# Designing a nanobody against a HigA family antidote protein

The target is the addiction module antidote protein of the HigA family from Alphaproteobacteria, and the binder is a nanobody. Residues are numbered sequentially along each chain shown.

Target sequence: MQPGEILREDIISELELRKSHIARMLGIARHTLYDILDETQLVTVAMALRFGKLFGNGPVLWLNLQRSCDLDQPRGTGRRDEAIPTLHAA

Starting nanobody sequence: QVQLVETGGGLVQPGGSLRLSCTASGFTSSHKLMTWYRQAPGKQRELVAVIPIGNGNSNYTDSVRGRFTISRDNTKNMVYLQMNSLKPEDTAVYYCNVAGNHSWGQGTQVTVSS

Computed backbone of the complex, before any changes:
Amino acid sequence: MQPGEILREDIISELELRKSHIARMLGIARHTLYDILDETQLVTVAMALRFGKLFGNGPVLWLNLQRSCDLDQPRGTGRRDEAIPTLHAA
Amino acid sequence: QVQLVETGGGLVQPGGSLRLSCTASGFTSSHKLMTWYRQAPGKQRELVAVIPIGNGNSNYTDSVRGRFTISRDNTKNMVYLQMNSLKPEDTAVYYCNVAGNHSWGQGTQVTVSS
């Protein structure tokens, strides 16, 4: 689940605000907001802080959603299938 | 169509606990995340907690982290919200949903008052 899907479908869709106004409140360019909502740009720490402030959830929720998405759908690598051994903890 | 029924709300004193239940049906394979939201009078509906339908960790808005626990019964299509250490600020109508679904249930009222 991409954070952009929750923002687009669950949070912003319920607001009576234009996306241009939301971008202005966040202090970001319109295209940056659109790229996150279209799931073509990741939610960075800086962006999670802005979303956490604006929507009142704090940044940790947004960072954790992005992290879970990245772990479930890693880009550009086959890390899940690599033959990296696990060292056992004592 | 996704259908959502929230139960378990009530009146409790500060410091008390409640367990909310949600029966959700009509999922498709595109639904990946179950959610709890709440809405206090005169405020916007806010996200409280999320739990993946598949693998992954539950997550919470900062104001409830450490006090609320979302859980899911895979065998019964049930989602729960265990609410401990309740505060007057938690007073709201609580709604469950699946992420991306635009239809809402009636919700269940939680009132925390001495």

The structures and effects described here are all computed, not measured: plausible predictions from a structural model that no experiment has verified.

## CDR2 position 59 and its CDR3 neighbors

Problem: In the starting design, N59→V in CDR2 is combined with G100→S in CDR3. How does the variant compare?

Solution: It is predicted to be strongly harmful, so the starting design remains the best design so far. There, the binder's N59 packs on target L61 and N64, and its side chain hydrogen-bonds to N64 and to the backbone of L61. The backbone of G100 hydrogen-bonds to target D10. The variant's own pose is too uncertain to read, but valine cannot form the side-chain hydrogen bonds of asparagine, which may be part of the loss.

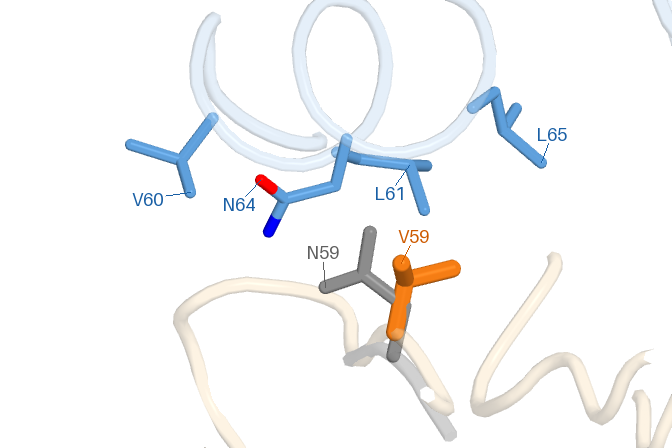
Close-up of N59→V, with the old side chain in gray, the new one in orange and target residues V60, L61, N64 and L65 in blue. Each close-up shows one of several predicted models, with close polar atoms joined by dashes; the text counts only contacts that most of the models share.

Problem: Now N59→L in CDR2 is paired with N101→S in CDR3. What is the expected effect?

Solution: A large predicted loss of affinity; the best design so far is unchanged. N101 has no steady target contact to lose, while N59 has its links to L61 and N64. Leucine is about the size of asparagine but nonpolar, so it probably leaves the polar N64 unsatisfied. The model does not place this variant reliably either.

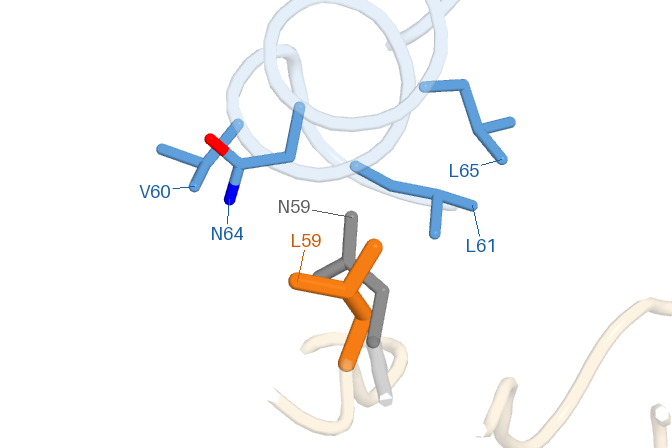
Close-up of N59→L beside target residues V60, L61, N64 and L65.

## CDR1 position 33 and the CDR3 loop

Problem: The next variant carries L33→K in CDR1, with A99→I and G100→I in CDR3. Does it bind better or worse?

Solution: The predicted effect is strongly negative, and the substitutions are dropped. In the best design so far, L33 packs on target M1 and I6, and A99 also packs on M1. Lysine would bring a charge to a nonpolar contact, a likely cost, though the three changes cannot be separated and the new pose is unclear.

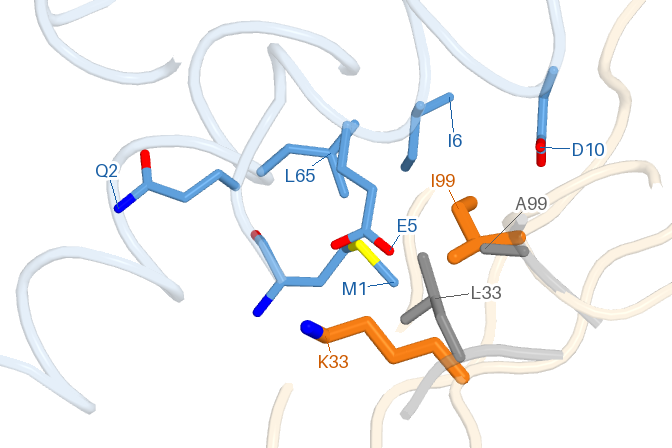
Close-up of L33→K and A99→I, laid onto the earlier design's pose, near target residues M1, Q2, E5, I6, D10 and L65.

Problem: What follows from N57→R and S58→A in CDR2, together with A99→P in CDR3?

Solution: The combination is predicted to be harmless, with affinity about the same, so the best design so far stays as it is. P99 packs on target E5 where A99 packed on M1. R57 lies close to target R67, and these like charges should repel, which may cancel any small benefit elsewhere. A58, like S58 before it, has no steady contact.

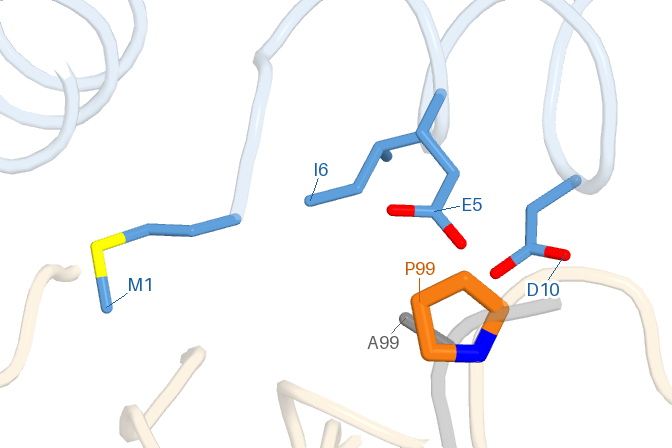
Close-up of A99→P near target residues M1, E5, I6 and D10.

Problem: L33→V in CDR1 is joined by G100→D and N101→L in CDR3. What does the model predict?

Solution: The variant is expected to reduce affinity greatly, and it is not carried forward. Its contacts cannot be read with confidence. One plausible reason is charge: D100 would place a negative side chain where the backbone of G100 meets target D10, which is also negative. Valine's smaller size at 33 could contribute too.

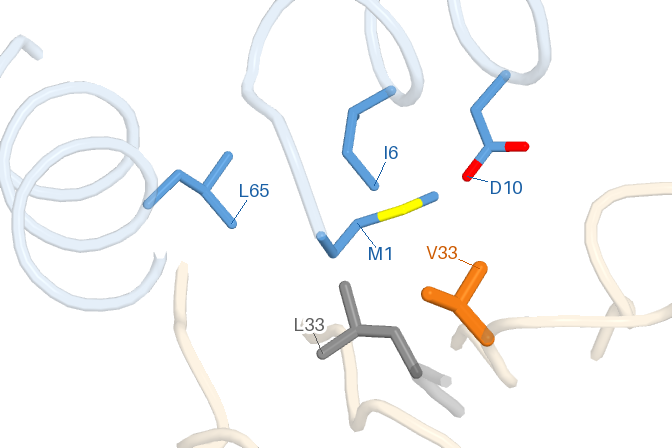
Close-up of L33→V near target residues M1, I6, D10 and L65.

Problem: Consider K32→H in CDR1 with A99→N and N101→Y in CDR3. Is this a gain or a loss?

Solution: A plain predicted loss, and the best design so far stands. K32 only grazes target M1, A99 packs on M1, and N101 touches nothing steadily. With so little contact at stake and no dependable pose for the variant, the contacts do not explain the result.

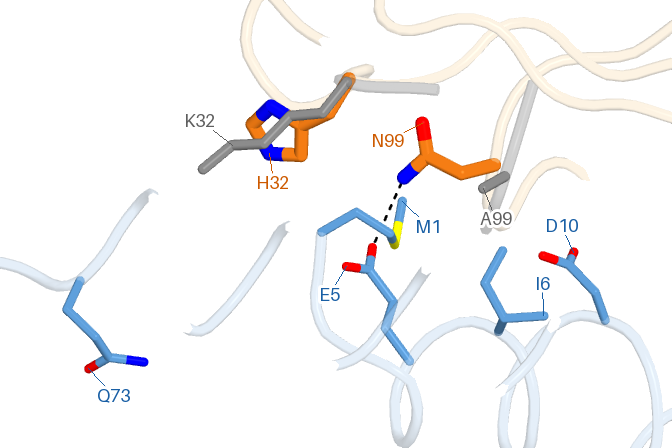
Close-up of A99→N and K32→H near target residues M1, E5, I6, D10 and Q73.

## CDR1 and CDR2 across the target's helices

Problem: L33→F in CDR1 is combined with N59→Q in CDR2. How does the pair fare?

Solution: It is expected to enhance affinity and becomes the best design so far. F33 packs on target M1, E5, I6, E9 and D10, where L33 reached only M1 and I6. Q59 gives up L61 but packs on N64 and L65 and hydrogen-bonds to S68. Binder residues V50 and P52 also gain packing on M1. A larger aromatic ring and a longer polar side chain both plausibly help, but the model does not separate their shares.

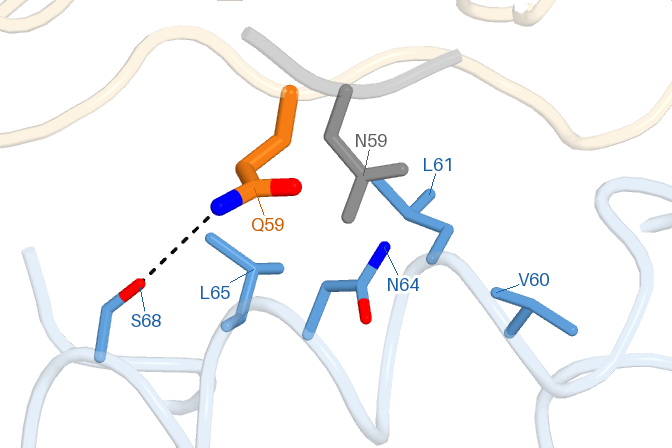
Close-up of N59→Q near target residues V60, L61, N64, L65 and S68.

Problem: To that design are added P52→M and G54→R in CDR2 and G100→S in CDR3. What happens?

Solution: The three together give another predicted gain, and all are carried forward. M52 packs on target M1, S68, C69 and D72, whereas P52 met only M1. R54, where glycine had no steady contact, forms a salt bridge with D72. S100 hydrogen-bonds to E5 and packs on E9, replacing the backbone bond to D10. The opposite charges of R54 and D72 offer one likely source of the gain.

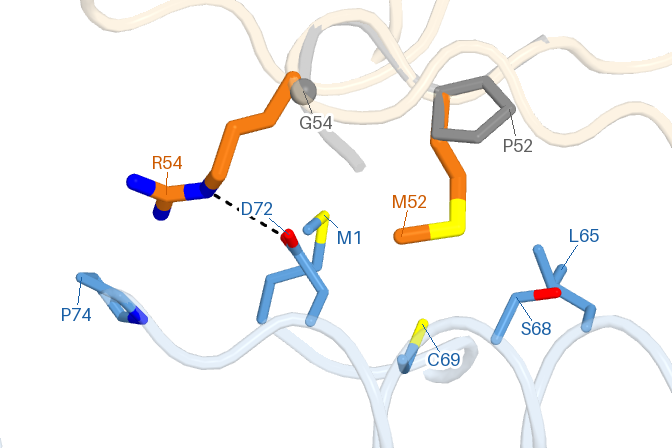
Close-up of P52→M and G54→R, with the old binder laid onto the new pose, near target residues M1, L65, S68, C69, D72 and P74.

Problem: What if F33→L, R54→G and Q59→N are made together in this design?

Solution: The variant is predicted to destabilize the complex severely, so none of these substitutions is kept. In the best design so far, F33 packs on target M1, E5, I6, L65 and C69, R54 pairs with D72, and Q59 hydrogen-bonds to N64 and S68. Each replacement is smaller, so lost reach is a reasonable explanation, although the model offers no clear view of the new contacts.

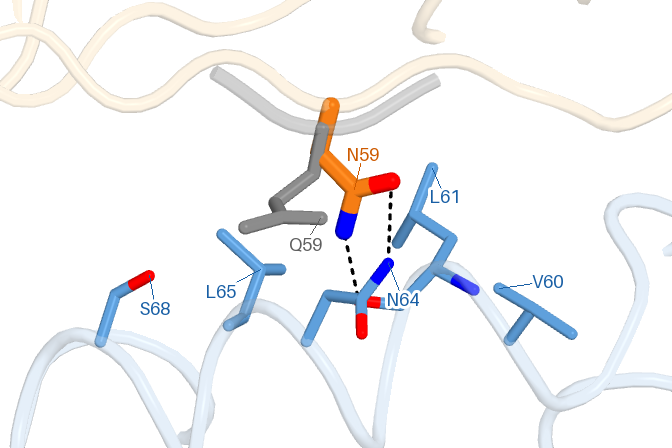
Close-up of Q59→N near target residues V60, L61, N64, L65 and S68.

Problem: V50→P and Q59→E in CDR2 are tried with H102→W in CDR3. What is the outcome?

Solution: A large predicted loss; the best design so far is retained. The binder shifts on the target. E59 keeps a hydrogen bond to N64 but loses the one to S68, and F33 no longer packs on L65 or C69. H102 had hydrogen-bonded to E9, while W102 finds no steady contact. New contacts, including a salt bridge between the binder's R45 and target E14, evidently do not compensate in the model.

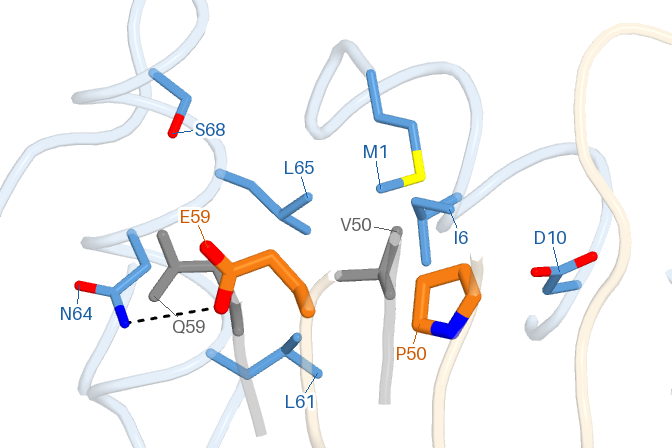
Close-up of Q59→E and V50→P near target residues M1, I6, D10, L61, N64, L65 and S68.

## CDR2 position 50 and the CDR3 tip

Problem: Next come V50→T and N55→V in CDR2, with S100→G in CDR3. Are they tolerated?

Solution: No, the trio is predicted to be very harmful and is set aside. V50 packs on target I6 and L65, N55 only skims S68 and D72, and S100 hydrogen-bonds to E5. Glycine has no side chain to keep that bond, and this may matter, but the variant's pose is not reliable enough to confirm it.

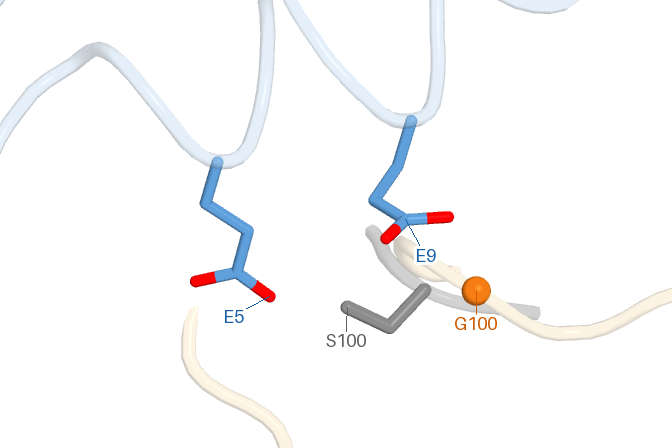
Close-up of S100→G near target residues E5 and E9.

Problem: F33→Y in CDR1, R54→Y in CDR2 and A99→K in CDR3 are introduced at once. What is expected?

Solution: Affinity is expected to fall sharply, and the best design so far holds. Y33 gains a hydrogen bond to target D10 but no longer packs on L65 or C69. K99 moves from E5 to E9. Y54 has no steady contact, so the positive charge facing D72 is gone, a probable contributor to the loss.

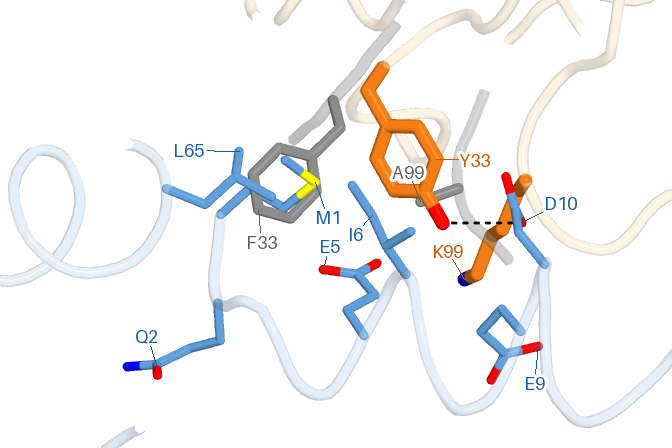
Close-up of F33→Y and A99→K near target residues M1, Q2, E5, I6, E9, D10 and L65.

Problem: F33→L and Q59→N now appear with A99→P. Does the complex hold?

Solution: The predicted effect is strongly negative, and nothing is carried forward. F33 and Q59 together cover M1, E5, I6, N64, L65, S68 and C69 on the target, and both replacements are smaller, which probably weakens that cover. No dependable pose shows what remains.

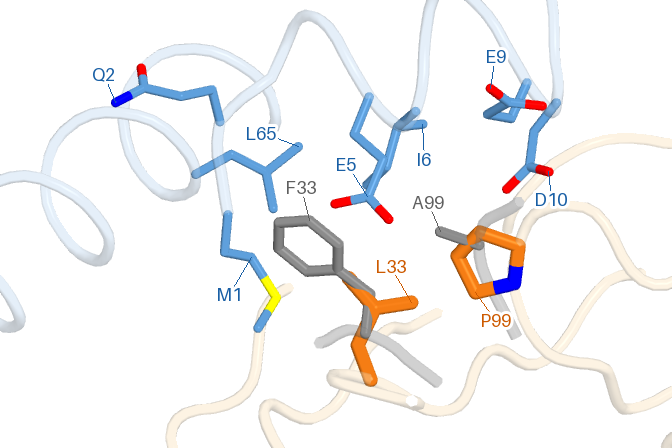
Close-up of F33→L and A99→P near target residues M1, Q2, E5, I6, E9, D10 and L65.

Problem: What is the effect of F33→Y, V50→L and A99→P in combination?

Solution: It is predicted to be harmful, though less drastically, and the best design so far remains. Y33 again hydrogen-bonds to target D10 and loses L65 and C69. The binder shifts, L50 packs on M1 and I6 instead of I6 and L65, and L47 leaves L61. The added polar contacts seem not to repay the lost nonpolar packing.

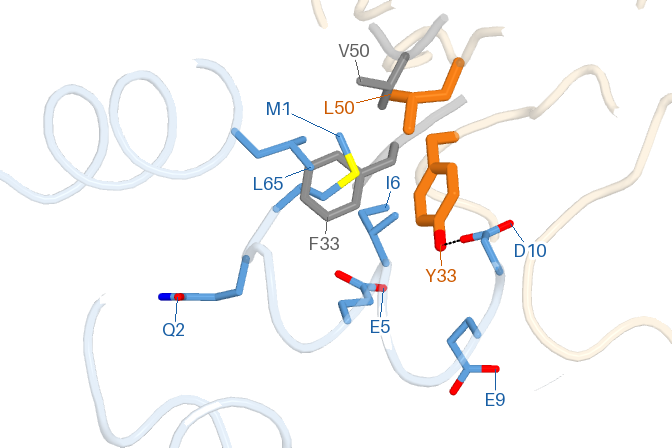
Close-up of F33→Y and V50→L near target residues M1, Q2, E5, I6, E9, D10 and L65.

Problem: V50→P and N55→Q in CDR2 are set beside S100→W in CDR3. Better or worse?

Solution: Far worse, by prediction, so the substitutions are discarded. S100 is a small residue held between target E5 and E9. Tryptophan is much bulkier and may not fit there, but the pose is too uncertain to show this, and V50→P could also be costly.

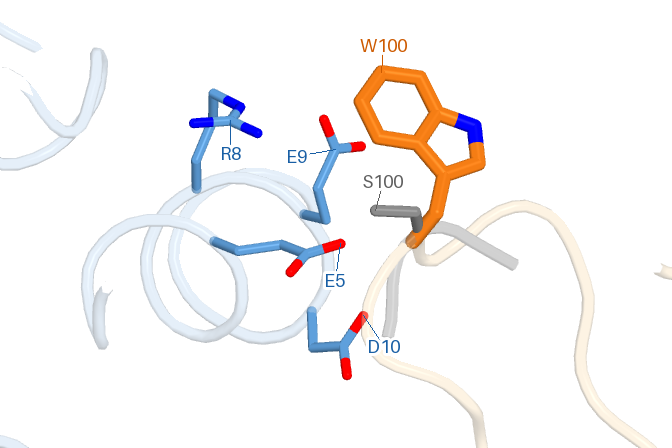
Close-up of S100→W, laid onto the earlier design's pose, near target residues E5, R8, E9 and D10.

Problem: Finally in this region, R54→N and N57→V in CDR2 are combined with A99→P in CDR3. How does the variant rank?

Solution: It is predicted to stabilize the complex further and becomes the new best design. N54 swaps the salt bridge with target D72 for a hydrogen bond. P99 packs on E5, I6 and D10, where A99 met only E5, and V57 still just brushes S68. The binder's N97 gains a hydrogen bond to D10, and L47 now packs on W62. Proline's larger nonpolar surface may help, but the three substitutions are not separated.

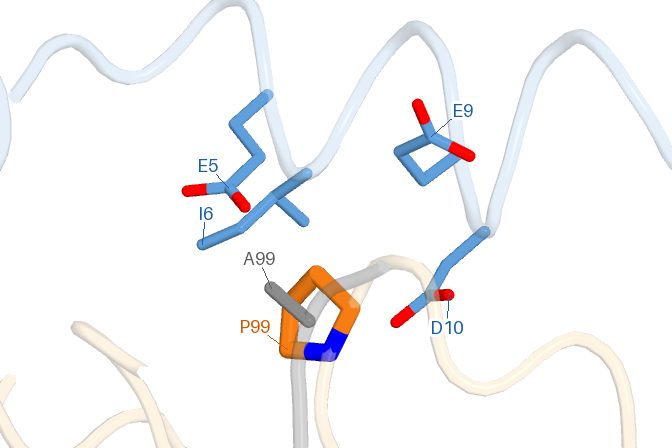
Close-up of A99→P near target residues E5, I6, E9 and D10.

## The whole interface

This last variant is the best overall, with a large predicted improvement over the starting design and a moderately confident interface.

Final nanobody sequence: QVQLVETGGGLVQPGGSLRLSCTASGFTSSHKFMTWYRQAPGKQRELVAVIMINNGVSQYTDSVRGRFTISRDNTKNMVYLQMNSLKPEDTAVYYCNVPSNHSWGQGTQVTVSS

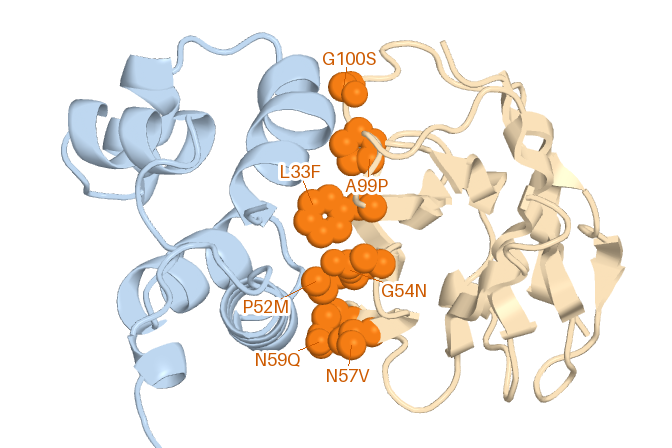
The whole final complex, with the target in pale blue, the binder in pale orange and the side chains that differ from the start as orange spheres.

## What this target wants from a binder

The predictions favor a large aromatic side chain at binder position 33, against target M1, E5, I6 and C69. Phenylalanine is preferred; leucine and tyrosine appear only in losing combinations once it is in place, so their individual costs remain uncertain.

At 59, they favor a polar side chain that reaches N64 and S68. Glutamine fits best, while valine and leucine are best avoided. Glutamate also appears in a losing variant, but alongside other changes.

At 52, methionine suits the surface formed by M1, S68, C69 and D72. At 54, a side chain that can engage D72 is favored, either arginine or asparagine; glycine and tyrosine occur only in losing variants once that contact exists. Valine at 50 is worth keeping, since every replacement tried there accompanies a loss.

In CDR3, the neighborhood of E5, E9 and D10 is acidic, so adding a negative charge looks risky. Small, polar serine at 100 works in the final design, though not in every combination. Proline at 99 is acceptable and perhaps useful, but it does not rescue unfavorable partners. H102, which hydrogen-bonds to E9, is also worth preserving.